# Editing a nanobody against a T5 Orf172 domain protein

The target is the bacteriophage T5 Orf172 DNA-binding domain-containing protein from Ermolyevavirinae.

Target sequence: MKTKSNNRDDRVSHMLQWLRASGLFDGLPSTIERAISGYAMHMTRAACTKKYGKVDRSLKYFNTQLSRQRLFATMTMNILCHRLGINSNIGYVYIVSNPAYPGWFKVGAAKDAETRLITYQTSSPFRDFRLEWYMPCTNYKELEKQFHSISGFTHEWVNLPLKEVKEILLTLV

Starting nanobody, numbered sequentially along the chain: QVQLVESGGGLVQVGGSLRLSCVVSGSTSDDHSMGWYRQAPGKRREMVADILYSGRILYAGSVKGRFTISRDNAKKTSYLQMNNVKPEDTGVYYCRLLDDRTYWGQGTQVTVSS

Structure prediction before any mutation:
């Protein structure tokens, strides 16, 4: 009898199998970043070979695919670490807004961005905080620290277009 | 294809000054940001200064008052004037341009010696 798996379970299993064969992940938190990077590169090269028959790092497709694969690898590694009982340094940086403060955004970091949003809602009588964007990363605490150390960002809210706030965070990751 | 070439790095004494340049070649949109980032050995890349496409200038707190970013749009060049340098300013400095995607230069080494 054949058991059907969802795509998340298949991707986690594929990553684990590949990491065991590659030796990039030994179960220690200190090897998580190299494991993510190695798997993302592996998947990027596979995608390039499928589309173009070769790997050409000068193509826009390669860079776009690598960025996408790093996000997927980070999320997959987070699930894998949770299933293996390994404490990871993977968390989230996020951007929240509230209609009471149009044009303002707050940047934060947490192990779980959606759980953190619930906490914000308790400080509003209308429960109207909105999670505008979030990203998994292995440096979420340091990234938040760097963002808030930017001159003029001392009260954690910034008056910048959302696109620019995202660009700063993506550059720091 | 967009290419960024940094220059002006090298050895500088504590308290001294250095000016980095980044020349952009290739076609870019009129709305882009340009910045300088640095990486010390064993550390992640960090922001130094950024000119956002809105024209707003951001500095890391650690360099504000000492470093000045500017650009000359006619020459497609970004500058980082580094004054009163400290040992912690040692690292590889990367020029960044953000247009439809992010472009990085190869980096230029800055070494601050006592």
């Amino acid at each position: 009898m054949k058991t059907k798996s969802n795509n998340r379970d298949d991707r986690v299993s594929h990553m684990l199998q590949w990491l065991r064969a590659s030796g990039l992940f030994d179960g220690l938190p200190s090897t998580i970043e190299r494991a993510i990077s190695g798997y993302a590169m592996h998947m990027t090269r596979a995608a390039c070979t499928k589309k173009y028959g070769k790997v050409d790092r000068s193509l826009k497709y390669f860079n776009t695919q690598l960025s996408r694969q790093r996000l997927f690898a980070t999320m997959t590694m987070n699930i894998l670490c949770h299933r293996l009982g390994i404490n990871s340094n993977i968390g989230y940086v996020y951007i929240v807004s509230n209609p009471a403060y149009p044009g303002w955004f707050k940047v934060g970091a947490a192990k779980d961005a959606e759980t953190r949003l619930i906490t914000y809602q308790t400080s509003s009588p209308f429960r109207d905080f909105r999670l505008e964007w979030y990203m998994p990363c292995t440096n979420y605490k340091e990234l938040e620290k760097q963002f808030h150390s930017i001159s003029g960002f001392t009260h954690e809210w910034v008056n910048l277009p959302l696109k620019e706030v995202k660009e700063i965070l993506l550059t720091l990751v | 294809q967009v290419q960024l070439v940094e220059s002006g790095g090298g050895l500088v004494q504590v308290g001294g000054s250095l000016r980095l340049s980044c020349v952009v070649s290739g076609s870019t949109s009129d709305d882009h940001s340009m910045g300088w980032y640095r990486q010390a050995p064993g550390k992640r890349r960090e922001m130094v200064a950024d000119i956002l496409y809105s024209g707003r200038i951001l500095y890391a707190g650690s360099v504000k008052g000492r470093f000045t970013i500017s650009r000359d749009n006619a020459k497609k060049t970004s500058y980082l004037q580094m004054n009163n340098v400290k040992p912690e300013d040692t690292g590889v400095y990367y020029c960044r341009l953000l247009d439809d995607r992010t472009y990085w230069g190869q980096g230029t080494q800055v070494t601050v010696s006592s």

All structures here are computer models, so every effect on binding is a prediction, not a measurement.

## CDR2 and the base of CDR3

Problem: What happens with L to Y at position 52, in the binder's CDR2?

Solution: This mutant is expected to be a much weaker binder than the starting design, which remains the running best. L52 rests against target L160 and E164, whereas the tyrosine version has no reliable placement. The ring may be too bulky.

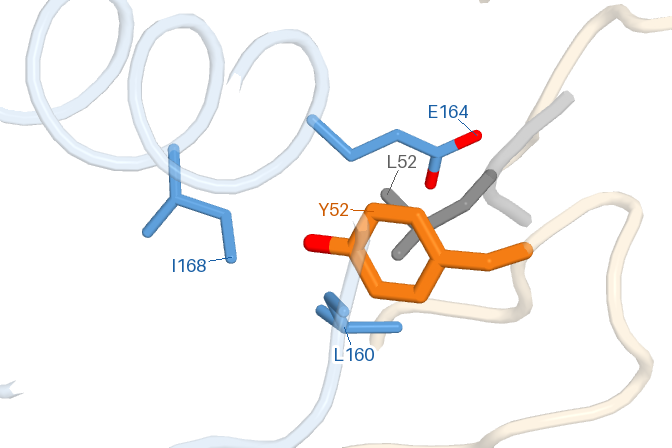
L to Y at position 52 with target L160, E164 and I168; close-ups show the old side chain gray, the new one orange and target residues blue. Here and below, any dashes link polar atoms that lie close in one sampled model; only those that persist from model to model count as bonds in the text.

Problem: How does the smaller L to V at position 52 fare?

Solution: Expect a weaker binder than the running best. Valine still touches target E164 but no longer L160. It keeps leucine's hydrophobic character but, a carbon shorter, probably fills the space less well.

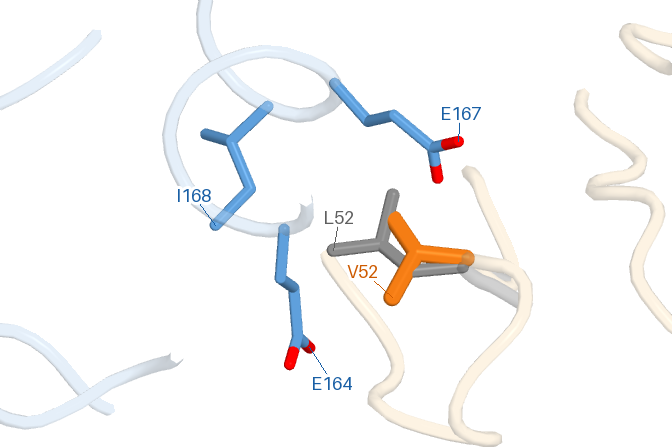
L to V at position 52 with target E164, E167 and I168, the old binder overlaid on the new pose.

Problem: What does L to W at position 52 do?

Solution: A much weaker binder is expected. Leucine's contacts with target L160 and E164 give way to an uncertain docking. As with tyrosine, a large, rigid ring plausibly does not fit.

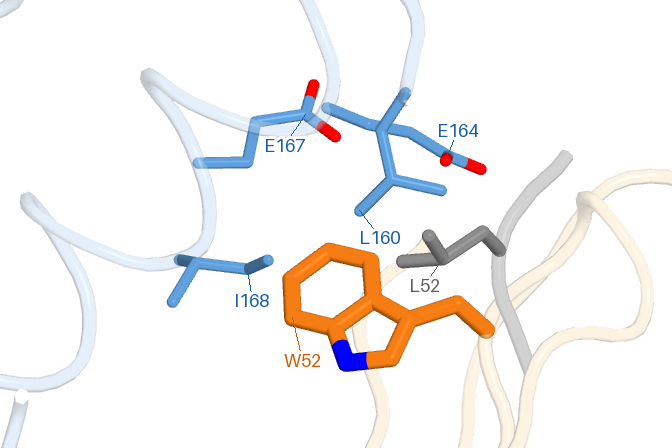
L to W at position 52 with target L160, E164, E167 and I168.

Problem: In CDR3, what follows from R to D at position 96?

Solution: The mutant is expected to bind much more weakly. R96 hydrogen-bonds to target T171, while the aspartate version yields no dependable complex. A negative charge near the acidic target E167 may be unwelcome, though no contacts are available to confirm this.

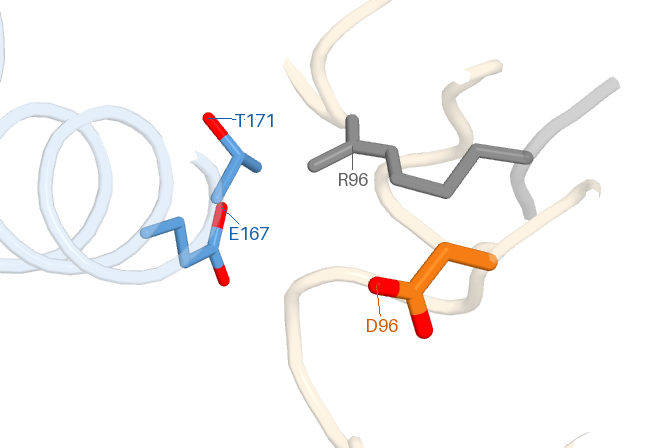
R to D at position 96 with target E167 and T171.

Problem: Back in CDR2, what is the effect of S to I at position 54?

Solution: The result is expected to be a weaker binder. The backbone of S54 hydrogen-bonds to target E164, but isoleucine only leans against that residue. Binder L52 also loses E164, and binder L58 loses target F153. A branched, nonpolar side chain may keep the loop from settling against the glutamate.

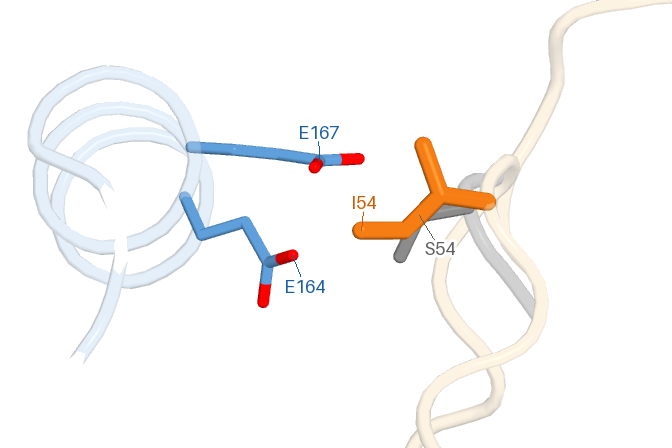
S to I at position 54 with target E164 and E167, the old binder overlaid on the new pose.

Problem: How does Y to S at position 53 compare?

Solution: This mutant is expected to be a stronger binder and becomes the running best. Tyrosine lies against target K163 and E164, whereas serine hydrogen-bonds to target E167 through backbone and side chain. The binder shifts, and its L52 leaves target L160 for E167 and I168. A small hydroxyl side chain seems to let CDR2 sit closer to this helix.

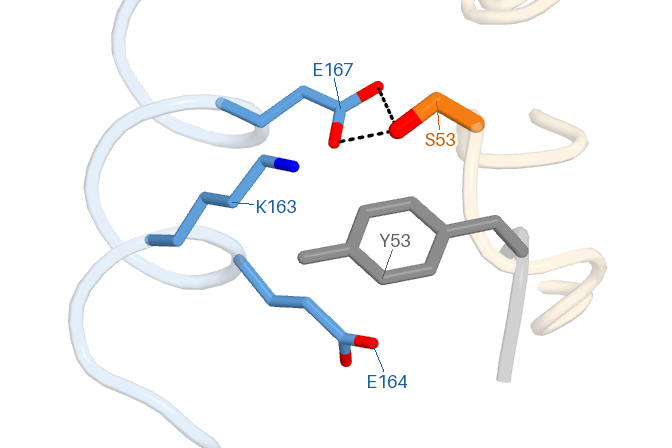
Y to S at position 53 with target K163, E164 and E167.

## The loops along the target's C-terminal helix

Problem: What comes of combining S to T at position 33, R to K at position 56, L to A at position 98 and T to M at position 102?

Solution: Together they are expected to make a weaker binder. The pose moves, and binder K56 keeps target L160 but lacks arginine's salt bridge to E164. Binder A98 gives up target L170 and T171, which binder M102 now covers, while binder T33 only grazes target E167. No single edit can be blamed.

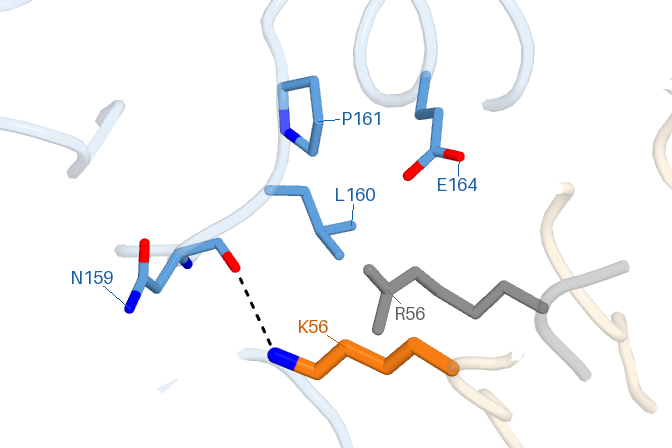
R to K at position 56 with target N159, L160, P161 and E164.

Problem: In CDR1, what does S to I at position 33 do alone?

Solution: A stronger binder is expected, and the edit joins the running best. Serine hardly reaches target E167 and T171, while isoleucine sits against both. Covering their carbon atoms apparently outweighs losing binder Y37's hydrogen bond to the T171 backbone and binder L52's contact with E167.

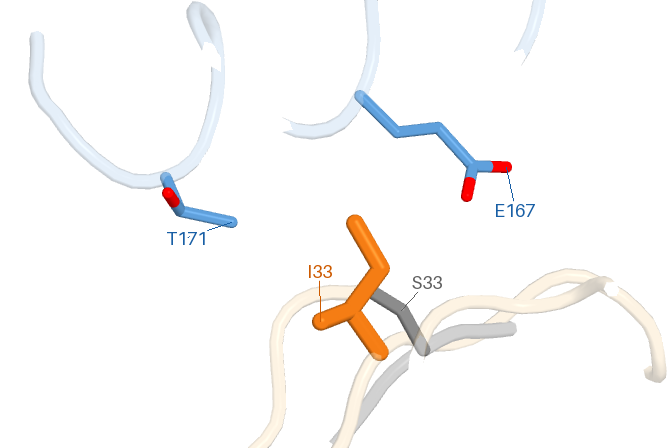
S to I at position 33 with target E167 and T171.

Problem: What happens with S to N at position 53?

Solution: Expect a weaker binder. Serine's hydrogen bonds to target E167 dwindle to a faint contact, and binder D31 loses its salt bridge to target K163. Asparagine is polar too, so serine's size and geometry probably matter more than polarity alone.

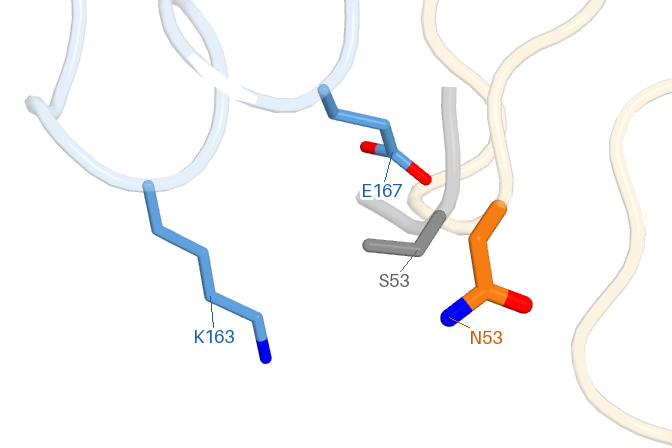
S to N at position 53 with target K163 and E167.

Problem: How does a mutant fare with T to I at position 28, H to Y at position 32, I to S at position 33 and D to E at position 100?

Solution: It is expected to be a weaker binder. Binder I28 makes no lasting contact, and binder Y32 merely brushes target E167. Position 33 keeps E167 but loses target T171, and position 100 loses its salt bridge to target K60 and its contact with N63. Undoing the isoleucine plausibly contributes, but the effects cannot be separated.

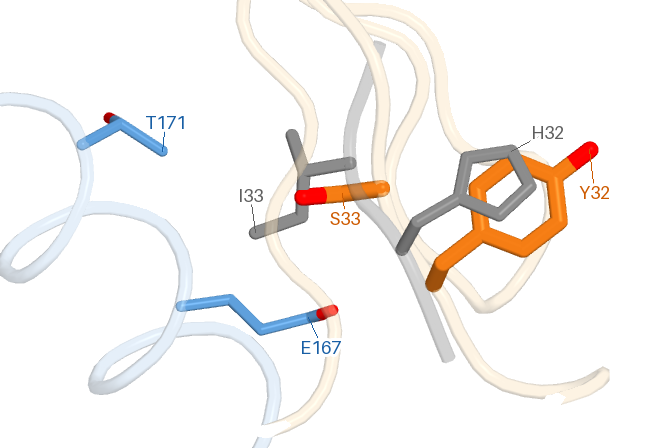
I to S at position 33 and H to Y at position 32 with target E167 and T171.

Problem: What follows from R to L at position 56?

Solution: The mutant is expected to be a much weaker binder. Arginine lies along target L160 and E164 and forms a salt bridge with the latter. Leucine retains only a nonpolar contact with E164, and binder L98 loses target T171. Arginine's reach and charge both seem useful here.

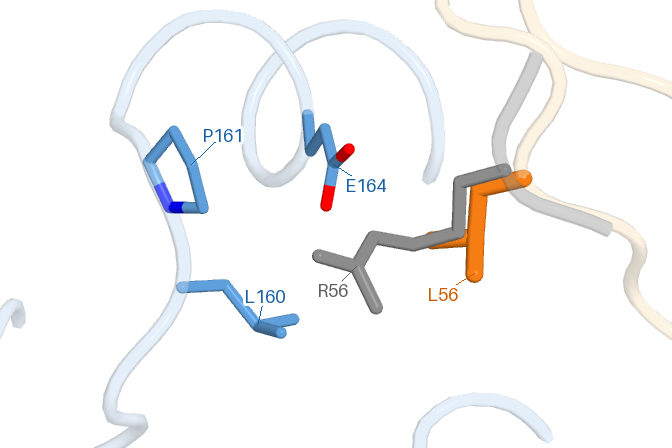
R to L at position 56 with target L160, P161 and E164.

Problem: What about L to R at position 52?

Solution: A much weaker binder is expected. Leucine fits against target E164 and I168, whereas arginine forms a salt bridge with E164 and abandons I168. The pose shifts, taking binder I33 off target E167 and T171 and separating binder D31 from target K163. The new charge pair apparently cannot repay that disruption.

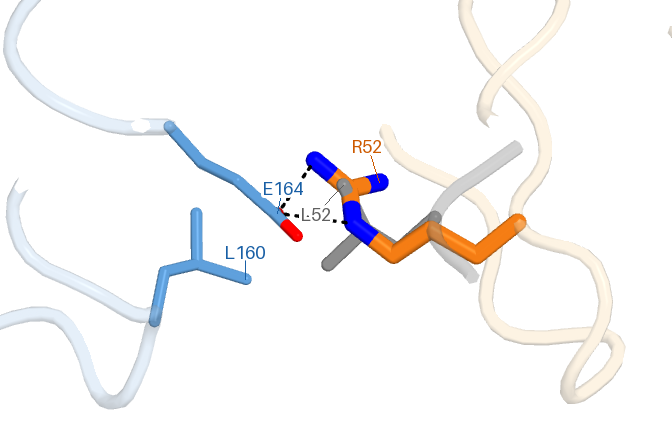
L to R at position 52 with target L160 and E164, the old binder overlaid on the new pose.

Problem: How does I to T at position 33 compare?

Solution: This one is expected to bind more weakly. Threonine hydrogen-bonds to target E167 but gives up isoleucine's snug contact with E167 and T171. Binder D31 and R101 also lose their polar links to target K163 and N63, respectively. Nonpolar bulk seems worth more here than a hydroxyl.

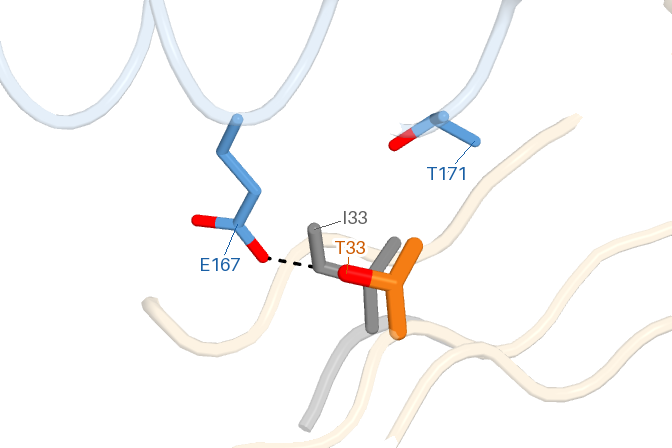
I to T at position 33 with target E167 and T171.

## CDR3 and the target around N63

Problem: What is the joint effect of D to E at position 31, D to L at position 100, R to N at position 101 and Y to W at position 103?

Solution: The combination is expected to be a stronger binder and becomes the running best. Binder L100 trades a salt bridge with target K60 for nonpolar contact with T64. Binder N101 hydrogen-bonds to target N63 as arginine does, but also engages its backbone and touches L66. Position 31 keeps its salt bridge to target K163, and position 103 still only skims N63. A closer CDR3 fit may explain the gain, though no edit is isolated.

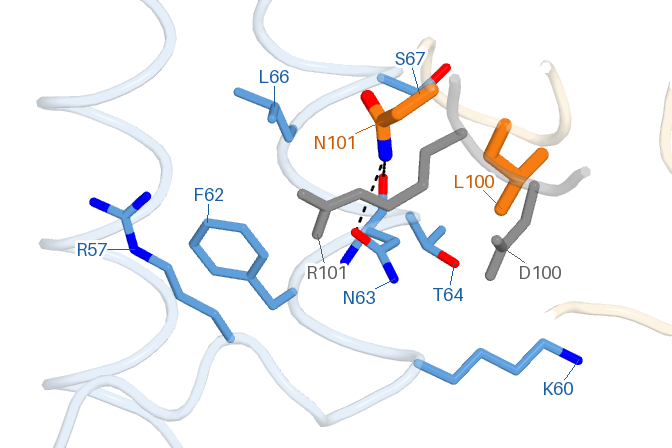
R to N at position 101 and D to L at position 100 with target R57, K60, F62, N63, T64, L66 and S67.

## CDR2 and CDR3 along target residues 160 to 171

Problem: What does R to Y at position 56 do?

Solution: Expect a much weaker binder. Tyrosine preserves the contacts with target L160 and E164 but cannot form the salt bridge, and binder Y59 loses its backbone hydrogen bond to target S151. Together with the leucine result, this suggests that covering the surface cannot replace arginine's charge pairing.

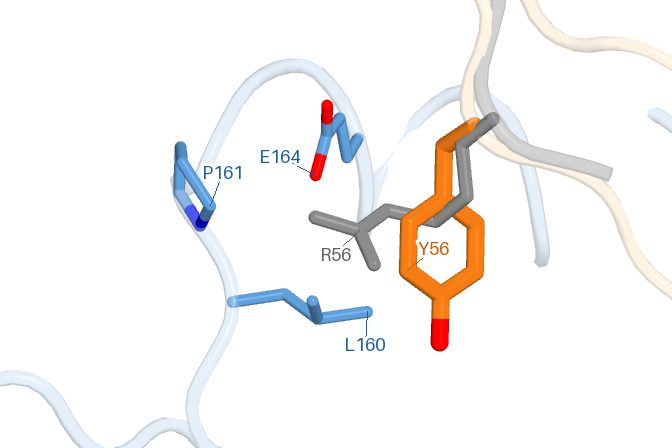
R to Y at position 56 with target L160, P161 and E164.

Problem: What happens with R to T at position 96?

Solution: The mutant is expected to be about as strong a binder as the running best, which stays unchanged. Arginine touches target T171 and hydrogen-bonds to its backbone, while threonine makes no lasting contact. Binder Y37 picks up a bond to that backbone, and binder R44 pairs with target E33, perhaps compensating. Aspartate's penalty therefore probably reflects more than the loss of arginine.

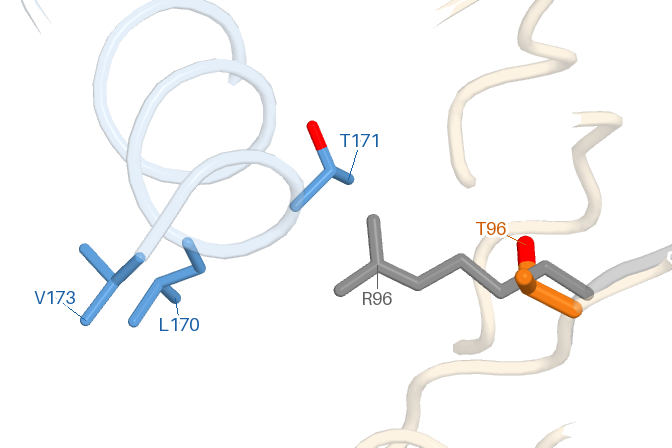
R to T at position 96 with target L170, T171 and V173.

Problem: What comes of S to H at position 53, R to N at position 56, L to V at position 98 and W to S at position 103 together?

Solution: A much weaker binder is expected, with no trustworthy pose to inspect. The edits replace the serine bonded to target E167, the arginine paired with E164, the leucine against L170 and T171, and the tryptophan skimming N63. The CDR2 losses are plausible causes, but their shares are unknown.

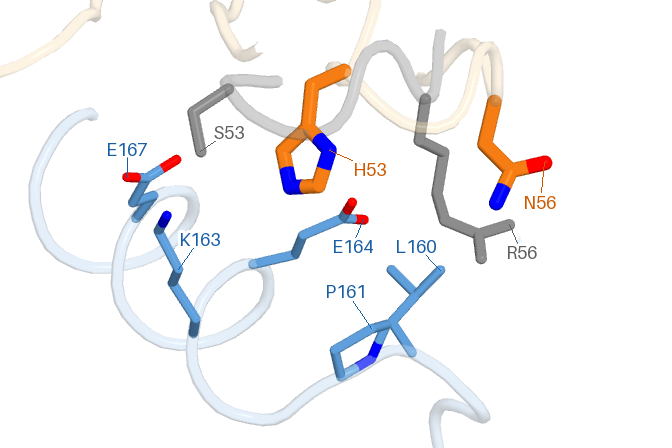
R to N at position 56 and S to H at position 53 with target L160, P161, K163, E164 and E167.

Problem: How does L to F at position 52 fare?

Solution: It is expected to be a much weaker binder. Leucine nestles against target E164 and I168, whereas the phenylalanine version cannot be placed reliably. Since phenylalanine is also hydrophobic, shape is the likelier obstacle, as with the other rings.

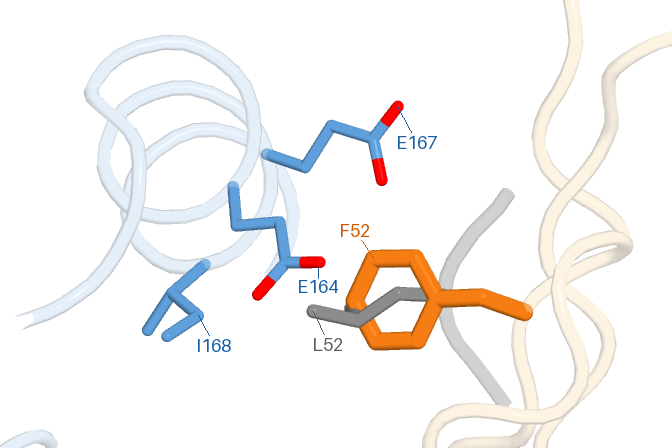
L to F at position 52 with target E164, E167 and I168, the mutant overlaid on the earlier design's pose.

## What the target wants from a binder

The best design overall carries E31, I33, S53, L100, N101 and W103. It is expected to be a much stronger binder than the start, and its interface is modeled with confidence.

Final sequence: QVQLVESGGGLVQVGGSLRLSCVVSGSTSDEHIMGWYRQAPGKRREMVADILSSGRILYAGSVKGRFTISRDNAKKTSYLQMNNVKPEDTGVYYCRLLDLNTWWGQGTQVTVSS

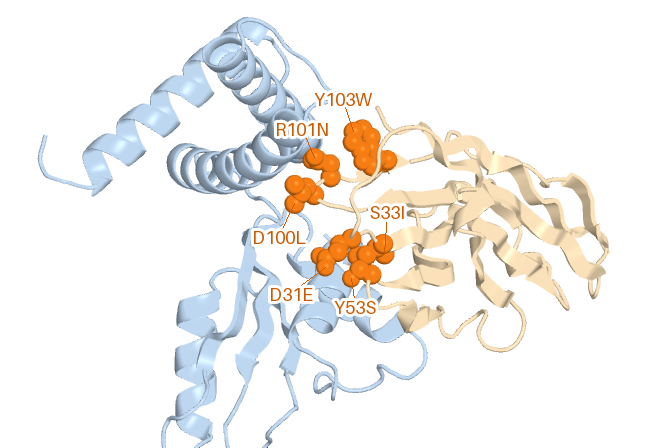
The whole final complex, with the target pale blue, the binder pale orange and side chains that differ from the start as orange spheres.

The predictions favor a close fit along the target's C-terminal helix. On the binder, that means leucine at 52 against target E164 and I168, small serines at 53 and 54 bonding to E167 and E164, and arginine at 56 pairing with E164. Isoleucine at 33 covers target E167 and T171, while an acidic residue at 31 meets K163.

In CDR3, binder L98 covers target L170 and T171. Binder L100 and N101 suit the patch at target N63, T64 and L66, though they are favored only as part of a group. Binder Y59 and G61, never edited, add backbone bonds to target S151 and S149.

The predictions disfavor rings, arginine or the shorter valine at binder position 52, larger residues at 53 and 54, uncharged replacements at 56, and serine or threonine at 33. Position 96 tolerates threonine but not aspartate. A new hydrogen bond or salt bridge appears not to pay when it costs the surrounding fit.